# Fitting a minibinder to a bacterial DUF433 protein

The site on this bacterial DUF433 domain-containing protein posed a problem of mixed chemistry. Arginines and acidic residues lay among aromatic and aliphatic side chains, across both helices and loops, so a binder had to negotiate charge and shape together.

Target sequence: MATQLQYRFLESRPGSNYRQLWIKGRHMRAEVLYRLSAGPEPRTPEEIAEDYDLPVDAVVEAIDYASRNQELLNAERSREETRMRRLGLDRPPYVPASDMPAE

Starting 90-residue minibinder: SIDPEEYILLQFKRQFRKNKDYVLKYLNSLEKFIEVIDLMIKIVKINIKKENVFDPDVIDEILLVFKKDIKRKLKKKSPKEVFIEYFIDD

Predicted complex (target, then binder):
Amino acid sequence: MATQLQYRFLESRPGSNYRQLWIKGRHMRAEVLYRLSAGPEPRTPEEIAEDYDLPVDAVVEAIDYASRNQELLNAERSREETRMRRLGLDRPPYVPASDMPAE
Amino acid sequence: SIDPEEYILLQFKRQFRKNKDYVLKYLNSLEKFIEVIDLMIKIVKINIKKENVFDPDVIDEILLVFKKDIKRKLKKKSPKEVFIEYFIDD
């Protein structure tokens, strides 16, 4: 158990709205991998790795990171929920400013 | 409470419902149904990004996760079953 964490597969995204770490080179926050493993339809790290073409060690590292940083992840989720309430996006109907074209 | 995932999922379901007659043409082919899903994801992605409310990388992430979830369900269910269960019955 290291006193200083070094992550092989995770990186910060300073330009994003999130302080939490992301899988290097992917559009995937560590929080998302945690929710896939611990959500209502939980998946094993091996299943997640297969579905998303990731090393299993990357998935395990992301889940471990997320489990250790729940306060940060919860705060960022709460911030997004607050933004959605402020913008009125948390209520039906959830309609964008313009209609989408049909094919 | 609602987060970006729930919002974007609802916009995707709306896209399918608005294009129901088009989607119905492709329920007999897994490959074509996946192409329809990709088209609808592209449209939703463009429109959500125009709102400038969410981090673009988060939008990409959510839609990727959703696509993979649909593909996982399609291993066990036909395109028709997935279409009815997840896009019509809401």
């Amino acid at each position: 158990m290291a006193t200083q964490l070094q992550y092989r597969f995770l990186e910060s995204r300073p330009g994003s709205n999130y302080r939490q770490l992301w899988i290097k080179g992917r559009h995937m926050r560590a929080e998302v991998l945690y929710r896939l493993s611990a959500g209502p339809e939980p998946r094993t790290p091996e299943e997640i790795a297969e579905d998303y073409d990731l090393p299993v060690d990357a998935v395990v590292e992301a889940i471990d990171y997320a489990s250790r940083n729940q306060e940060l992840l919860n705060a960022e989720r709460s911030r997004e929920e607050t933004r959605m309430r402020r913008l009125g996006l948390d209520r039906p109907p959830y309609v964008p400013a313009s209609d989408m074209p049909a094919e | 409470s609602i987060d970006p995932e729930e919002y974007i999922l609802l916009q995707f379901k709306r896209q399918f419902r608005k294009n129901k007659d088009y989607v119905l043409k492709y329920l007999n082919s897994l490959e074509k149904f996946i192409e329809v899903i990709d088209l609808m994801i592209k449209i939703v992605k463009i429109n959500i990004k125009k709102e400038n409310v969410f981090d673009p990388d988060v939008i990409d992430e959510i839609l990727l996760v959703f696509k993979k979830d649909i593909k996982r369900k399609l291993k066990k269910k036909s395109p028709k079953e997935v279409f009815i269960e997840y896009f019509i019955d809401d």

All structures and outcomes here came from computational prediction, and real binding may differ. Each mutant was made from, and compared with, the best design so far, called the incumbent. Mutated positions are always the binder's, and the residues they touch are the target's.

## The third helix and the target's arginines

The first mutation was D to L at position 69, where the third helix formed a salt bridge with R43. The thing to know about this change is that it greatly weakened the predicted interaction. The mutant could not be placed reliably, perhaps because leucine offered the arginine no charge to pair with.

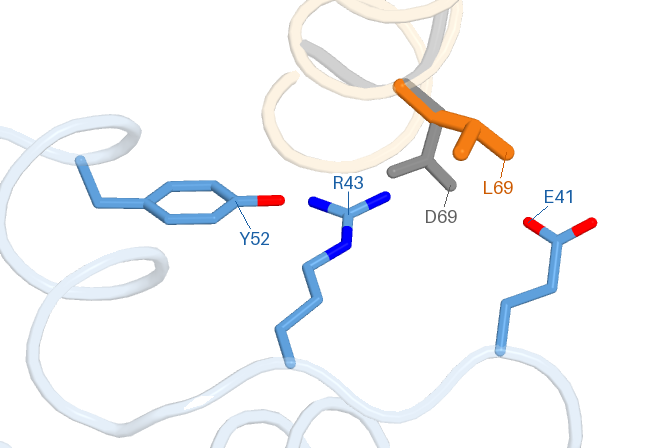
D to L at position 69, laid onto the earlier design's pose near target E41, R43 and Y52, with the old side chain gray, the new one orange and target residues blue. These views use one predicted model apiece and draw its polar contacts as dashes; the discussion ignores those that don't recur across predictions.

E to D at position 61 shortened a side chain that lay against H27, M28, R29 and V32, with a salt bridge and a backbone hydrogen bond to R29. By the model's reckoning, this mutant was a weaker binder than the incumbent. Aspartate kept both bonds but packed only against M28, suggesting that length mattered alongside charge.

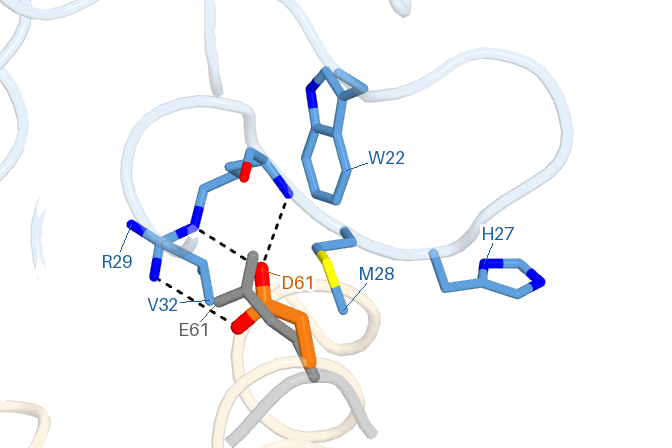
E to D at position 61, beside target H27, M28, R29 and V32.

## The target's tail and the patch around its Y18

K to Q at position 18 replaced a first-helix lysine that had no consistent partner. With glutamine in place, the target was predicted to be engaged better, and the mutant became the incumbent. Q18 rested on A97 and hydrogen-bonded to its backbone and to D99, probably because an amide suited the tail's exposed polar groups. The binder's Y7 also gained V95, while its K73 lost a salt bridge with E41.

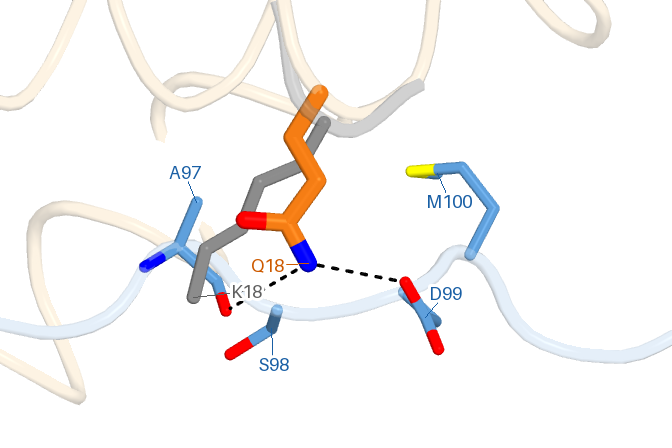
K to Q at position 18, beside target A97, S98, D99 and M100.

One mutant combined N to L at position 47, D to M at position 55 and V to S at position 58. N47, in the second helix, had hydrogen-bonded to S98; D55, in the following loop, had touched Y18; and V58 had touched Y18 and R29. Together they sharply weakened the modelled interaction. No dependable pose emerged, and no single mutation could be blamed.

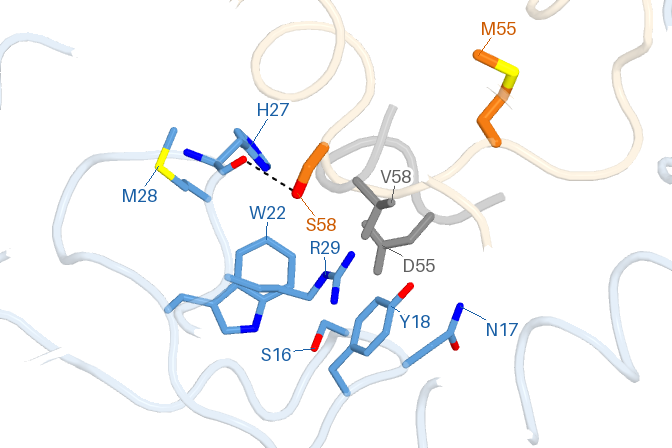
V to S at position 58 and D to M at position 55, near target N17, Y18 and R29.

D to G at position 57 removed a third-helix side chain that paired with R13, leaned on W22 and H27, and hydrogen-bonded to H27. The model judged this mutant a far weaker binder and could not position it confidently. Glycine presumably forfeited those contacts and may also have loosened the helix.

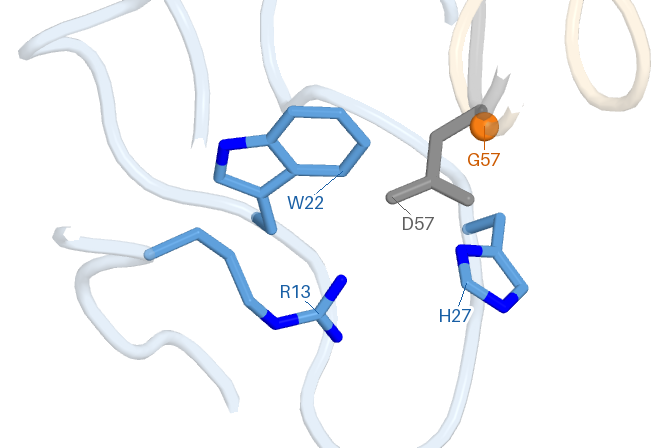
D to G at position 57, beside target R13, W22 and H27.

N to Y at position 47 changed only the hydrogen-bonding partner of S98. With tyrosine there, predicted engagement was far worse. The ring found no stable contact, and the binder's Y7 lost V95, so a small polar side chain seemed to fit the tail better.

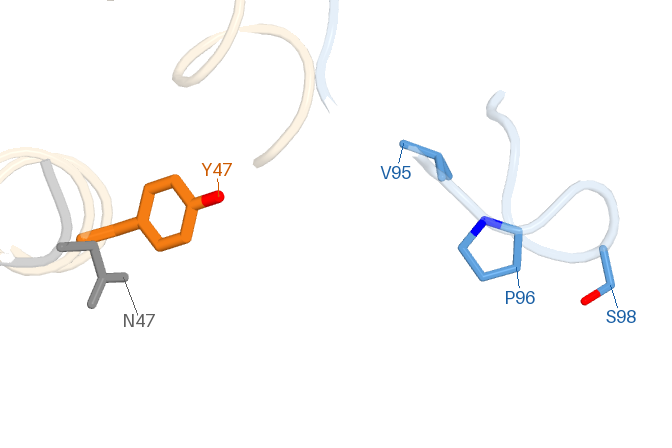
N to Y at position 47, near target V95, P96 and S98.

## Around the target's R29, Y18 and M100

E to Q at position 61 kept the shape of the R29 partner but removed its charge. This greatly weakened the predicted interaction and left the pose uncertain. Loss of the salt bridge was the likely cause in this background.

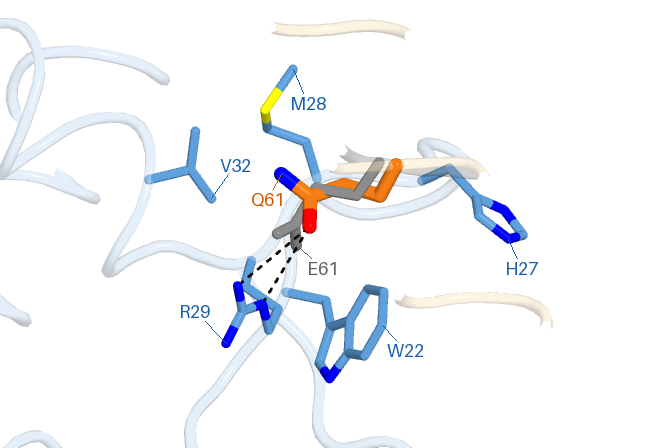
E to Q at position 61, beside target H27, M28, R29 and V32.

V to E at position 58 put a charge where valine had rested against Y18 and R29. By the model's reckoning, the mutant bound far more weakly. It had no trustworthy placement; the cost of burying a carboxylate may have outweighed any attraction to R29.

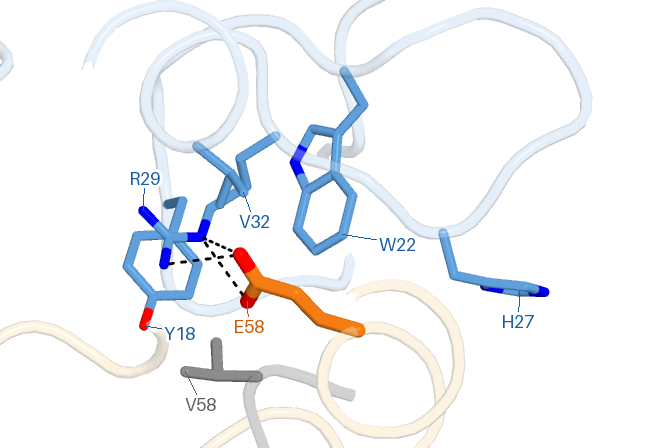
V to E at position 58, near target Y18, W22 and R29.

D to T at position 55 altered the loop residue touching Y18. With threonine in place, the target was expected to be engaged far worse. The pose became unreliable, possibly because this spot preferred an acid or an unbranched side chain.

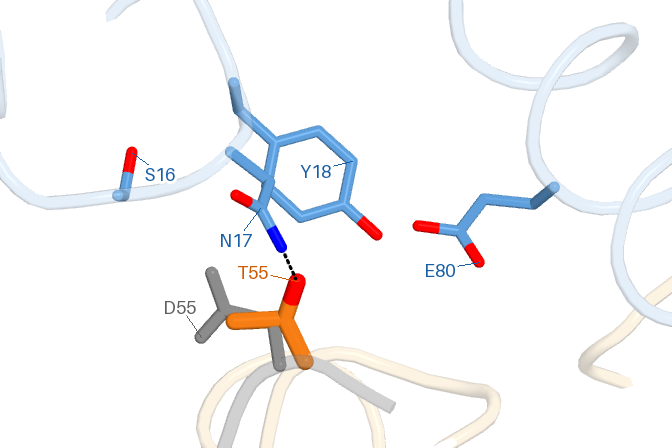
D to T at position 55, near target S16, N17 and Y18.

Y to F at position 22 took the hydroxyl from a first-helix ring lying on M100. The predicted interaction weakened drastically, and no convincing pose remained. The contacts did not explain this, since phenylalanine should pack similarly.

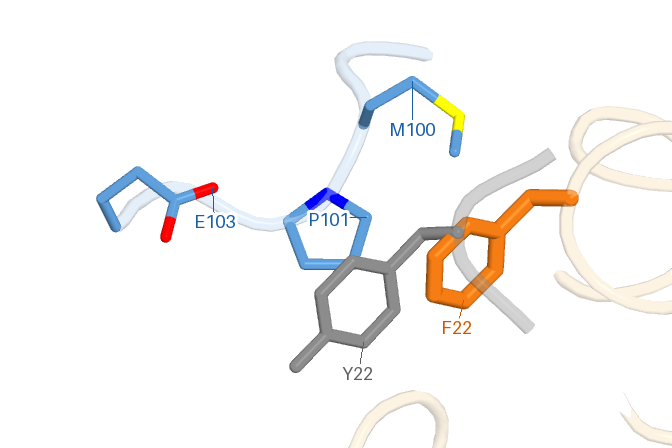
Y to F at position 22, near target M100, P101 and E103.

## The binder's N-terminal region, loop and third helix

Another mutant carried D to Y at position 3, Q to M at position 11 and E to Q at position 61. D3 had paired with R77, Q11 had touched V95, and E61 had held R29 and its neighbours. The model rated it a weaker binder than the incumbent. Y3 lay against R77 and E81, M11 touched P93, and Q61 kept most of the packing and hydrogen-bonded to R29. The binder's E5 gained a salt bridge to R29, which might explain why the drop was smaller than with Q61 alone.

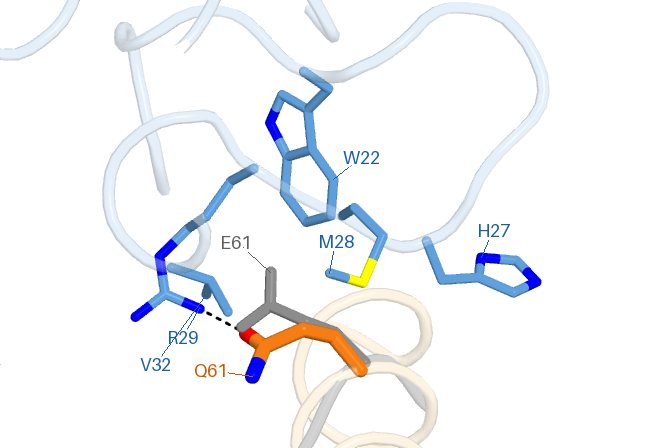
E to Q at position 61 in the triple mutant, beside target H27, M28, R29 and V32.

D to E at position 55 lengthened the acid resting on Y18. With glutamate in place, predicted engagement improved, making this the incumbent. E55 kept Y18, packed against S16, and hydrogen-bonded to S16 and the N17 backbone, apparently thanks to its extra reach. The binder's E5 also paired with R29, while its Y7 lost V95.

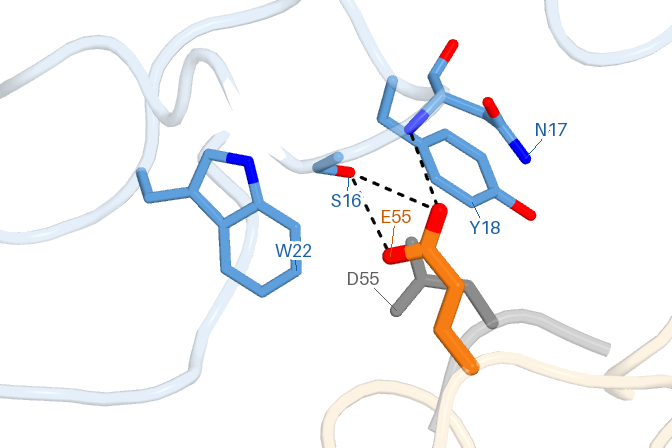
D to E at position 55, beside target S16, N17 and Y18.

D to N at position 57 neutralized the residue that packed against W22 and H27 and hydrogen-bonded to H27. The modelled interaction was much weaker, with no secure pose. As glycine had fared similarly, the carboxylate itself probably mattered near R13 and H27.

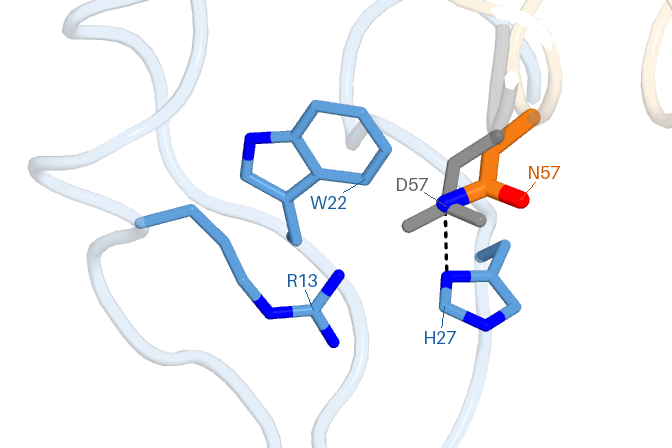
D to N at position 57, beside target R13, W22 and H27.

R to Q at position 14 replaced a first-helix arginine that only grazed Y94 and V95. By the model's reckoning, the mutant bound about as well as the incumbent, which was retained. Q14 settled on V95, and the binder's Q15 and Q18 gained tail contacts, evidently with little net benefit.

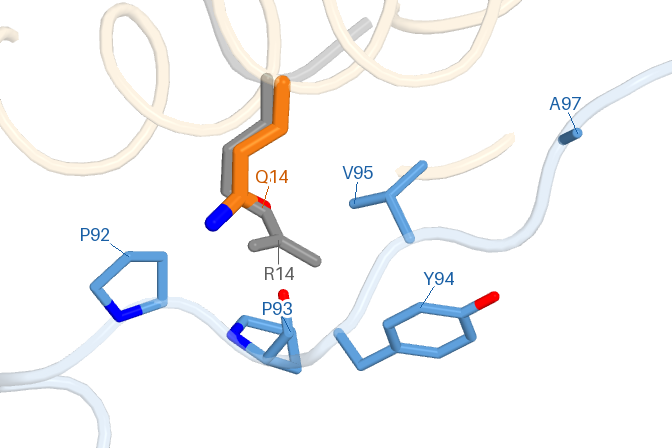
R to Q at position 14, near target P93, Y94 and V95.

E to W at position 5 swapped out an acid that bridged R29 and R35. With tryptophan there, the target was predicted to be engaged far worse. The ring lay against V32 and R35, but that packing seemingly could not replace the salt bridges.

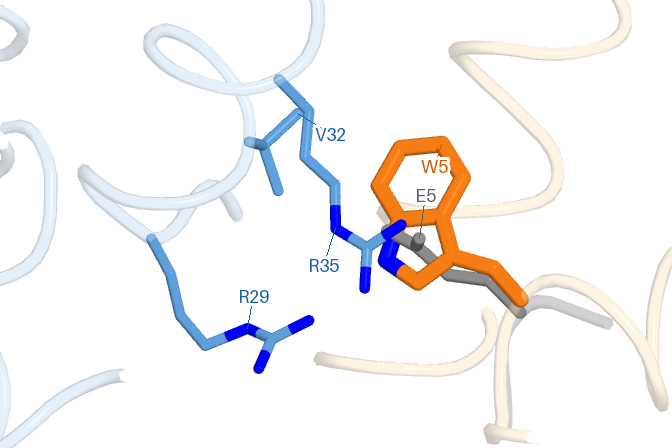
E to W at position 5, beside target R29, V32 and R35.

## The edges of the interface

I to F at position 2, V to H at position 53 and D to E at position 69 came together. I2 had touched D90, V53 had touched L89 and bonded to R83 through its own backbone, and D69 had paired with R43 near the like-charged E41. The combination strengthened the predicted interaction and became the incumbent. F2 added M84 and L89, while H53 and E69 kept their predecessors' contacts. The binder's R72 switched its salt bridge from D51 to E41. Broader hydrophobic packing plausibly helped, but no mutation was tested alone.

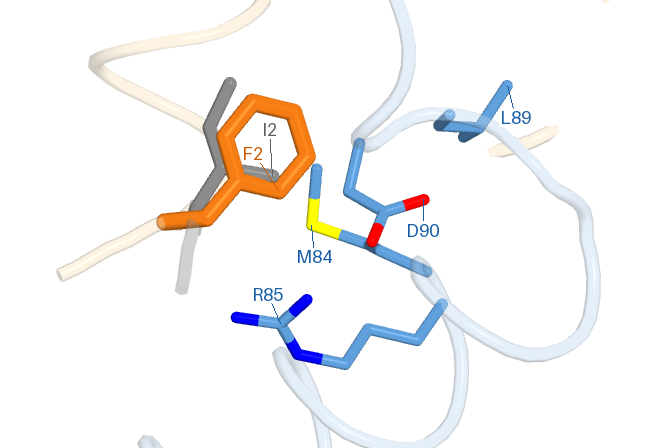
I to F at position 2, beside target M84, L89 and D90.

Next came D to E at position 3, E to Q at position 69 and R to H at position 72, whose original residues paired with R77, R43 and E41, respectively. The model made this mutant a weaker binder. E3 reached both R35 and R77, but Q69 had no regular partner, H72 merely leaned on R43, and the first helix lost tail contacts. The broken salt bridges were plausible causes, though the effects could not be separated.

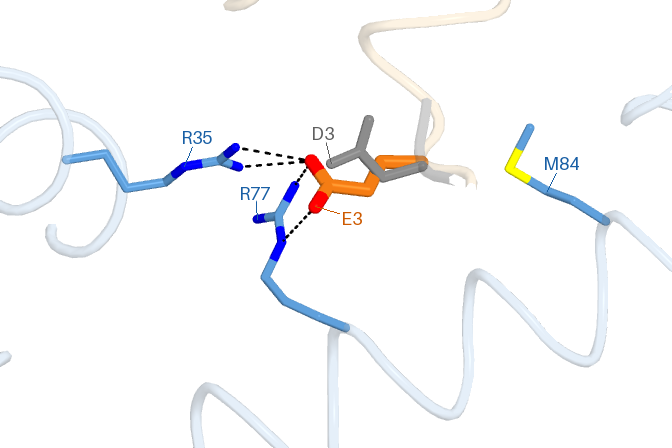
D to E at position 3, near target R35, R77 and M84.

V to I at position 65 enlarged a third-helix residue lying on Y52. With isoleucine in place, predicted engagement was worse. I65 touched V32 instead, and the binder's K68 traded a hydrogen bond to the D51 backbone for a salt bridge with D53. The extra bulk may have shifted the helix.

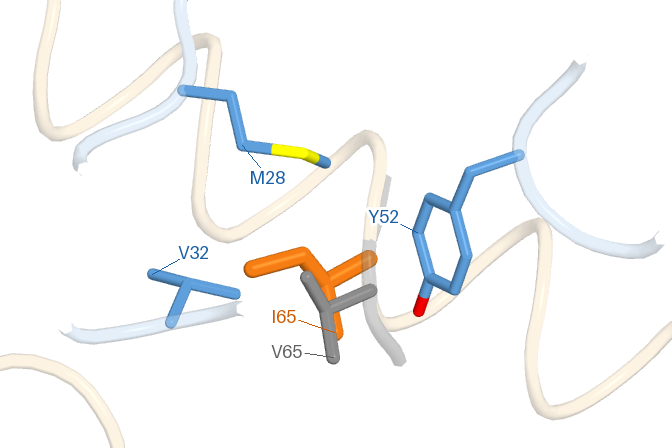
V to I at position 65, near target M28, V32 and Y52.

I to E at position 46 changed a second-helix residue with no lasting target contact. This left the modelled interaction about the same, and the incumbent stayed. Glutamate found no partner either, consistent with a position outside the interface.

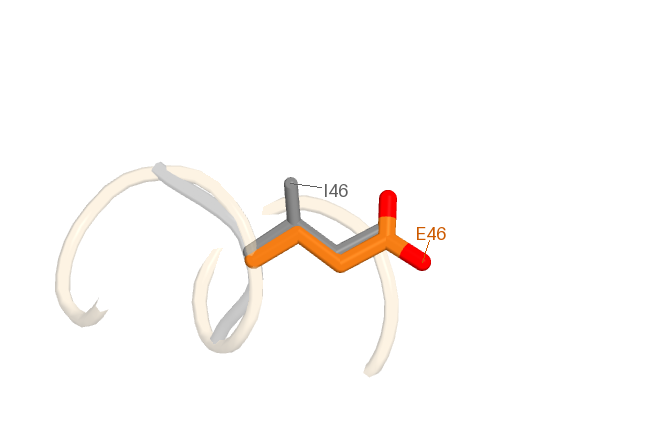
I to E at position 46, with no target residue close enough to be drawn.

## What the target wants

The best design carried F2, Q18, H53, E55 and E69. It was predicted to bind far better than the start, with a confidently modelled interface.

Its sequence: SFDPEEYILLQFKRQFRQNKDYVLKYLNSLEKFIEVIDLMIKIVKINIKKENHFEPDVIDEILLVFKKEIKRKLKKKSPKEVFIEYFIDD

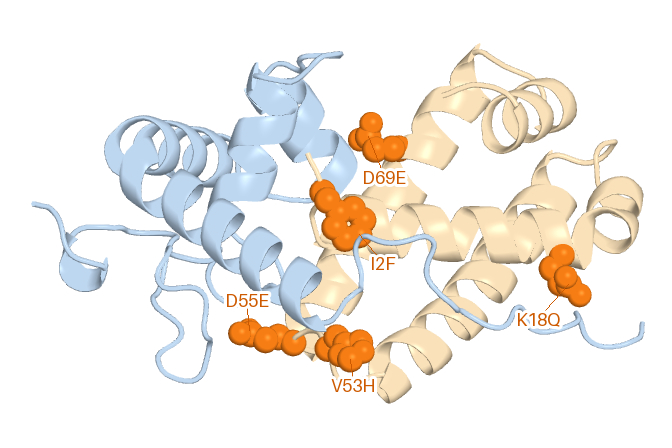
The final complex, with the target pale blue, the binder pale orange and side chains that differ from the start as orange spheres.

The predictions favored acids facing the target's basic residues: binder E5 toward R29 and R35, D57 toward R13 and H27, E61 toward R29, and D or E at position 69 toward R43. Length counted too, with glutamate preferred over aspartate at positions 55 and 61. Small hydrophobic valines suited position 58, against Y18, and position 65, against Y52.

Along the target's tail, the predictions favored amides at binder positions 18 and 47 and tyrosine at position 22. The binder's F2, Y7 and F54 covered the target's M84 and L89, although their separate contributions were untested. Positions 14 and 46 each tolerated the substitution tried. The changes to avoid, by these predictions, were neutralizing the interface acids, charging position 58, enlarging positions 47 or 65, and removing the hydroxyl at position 22.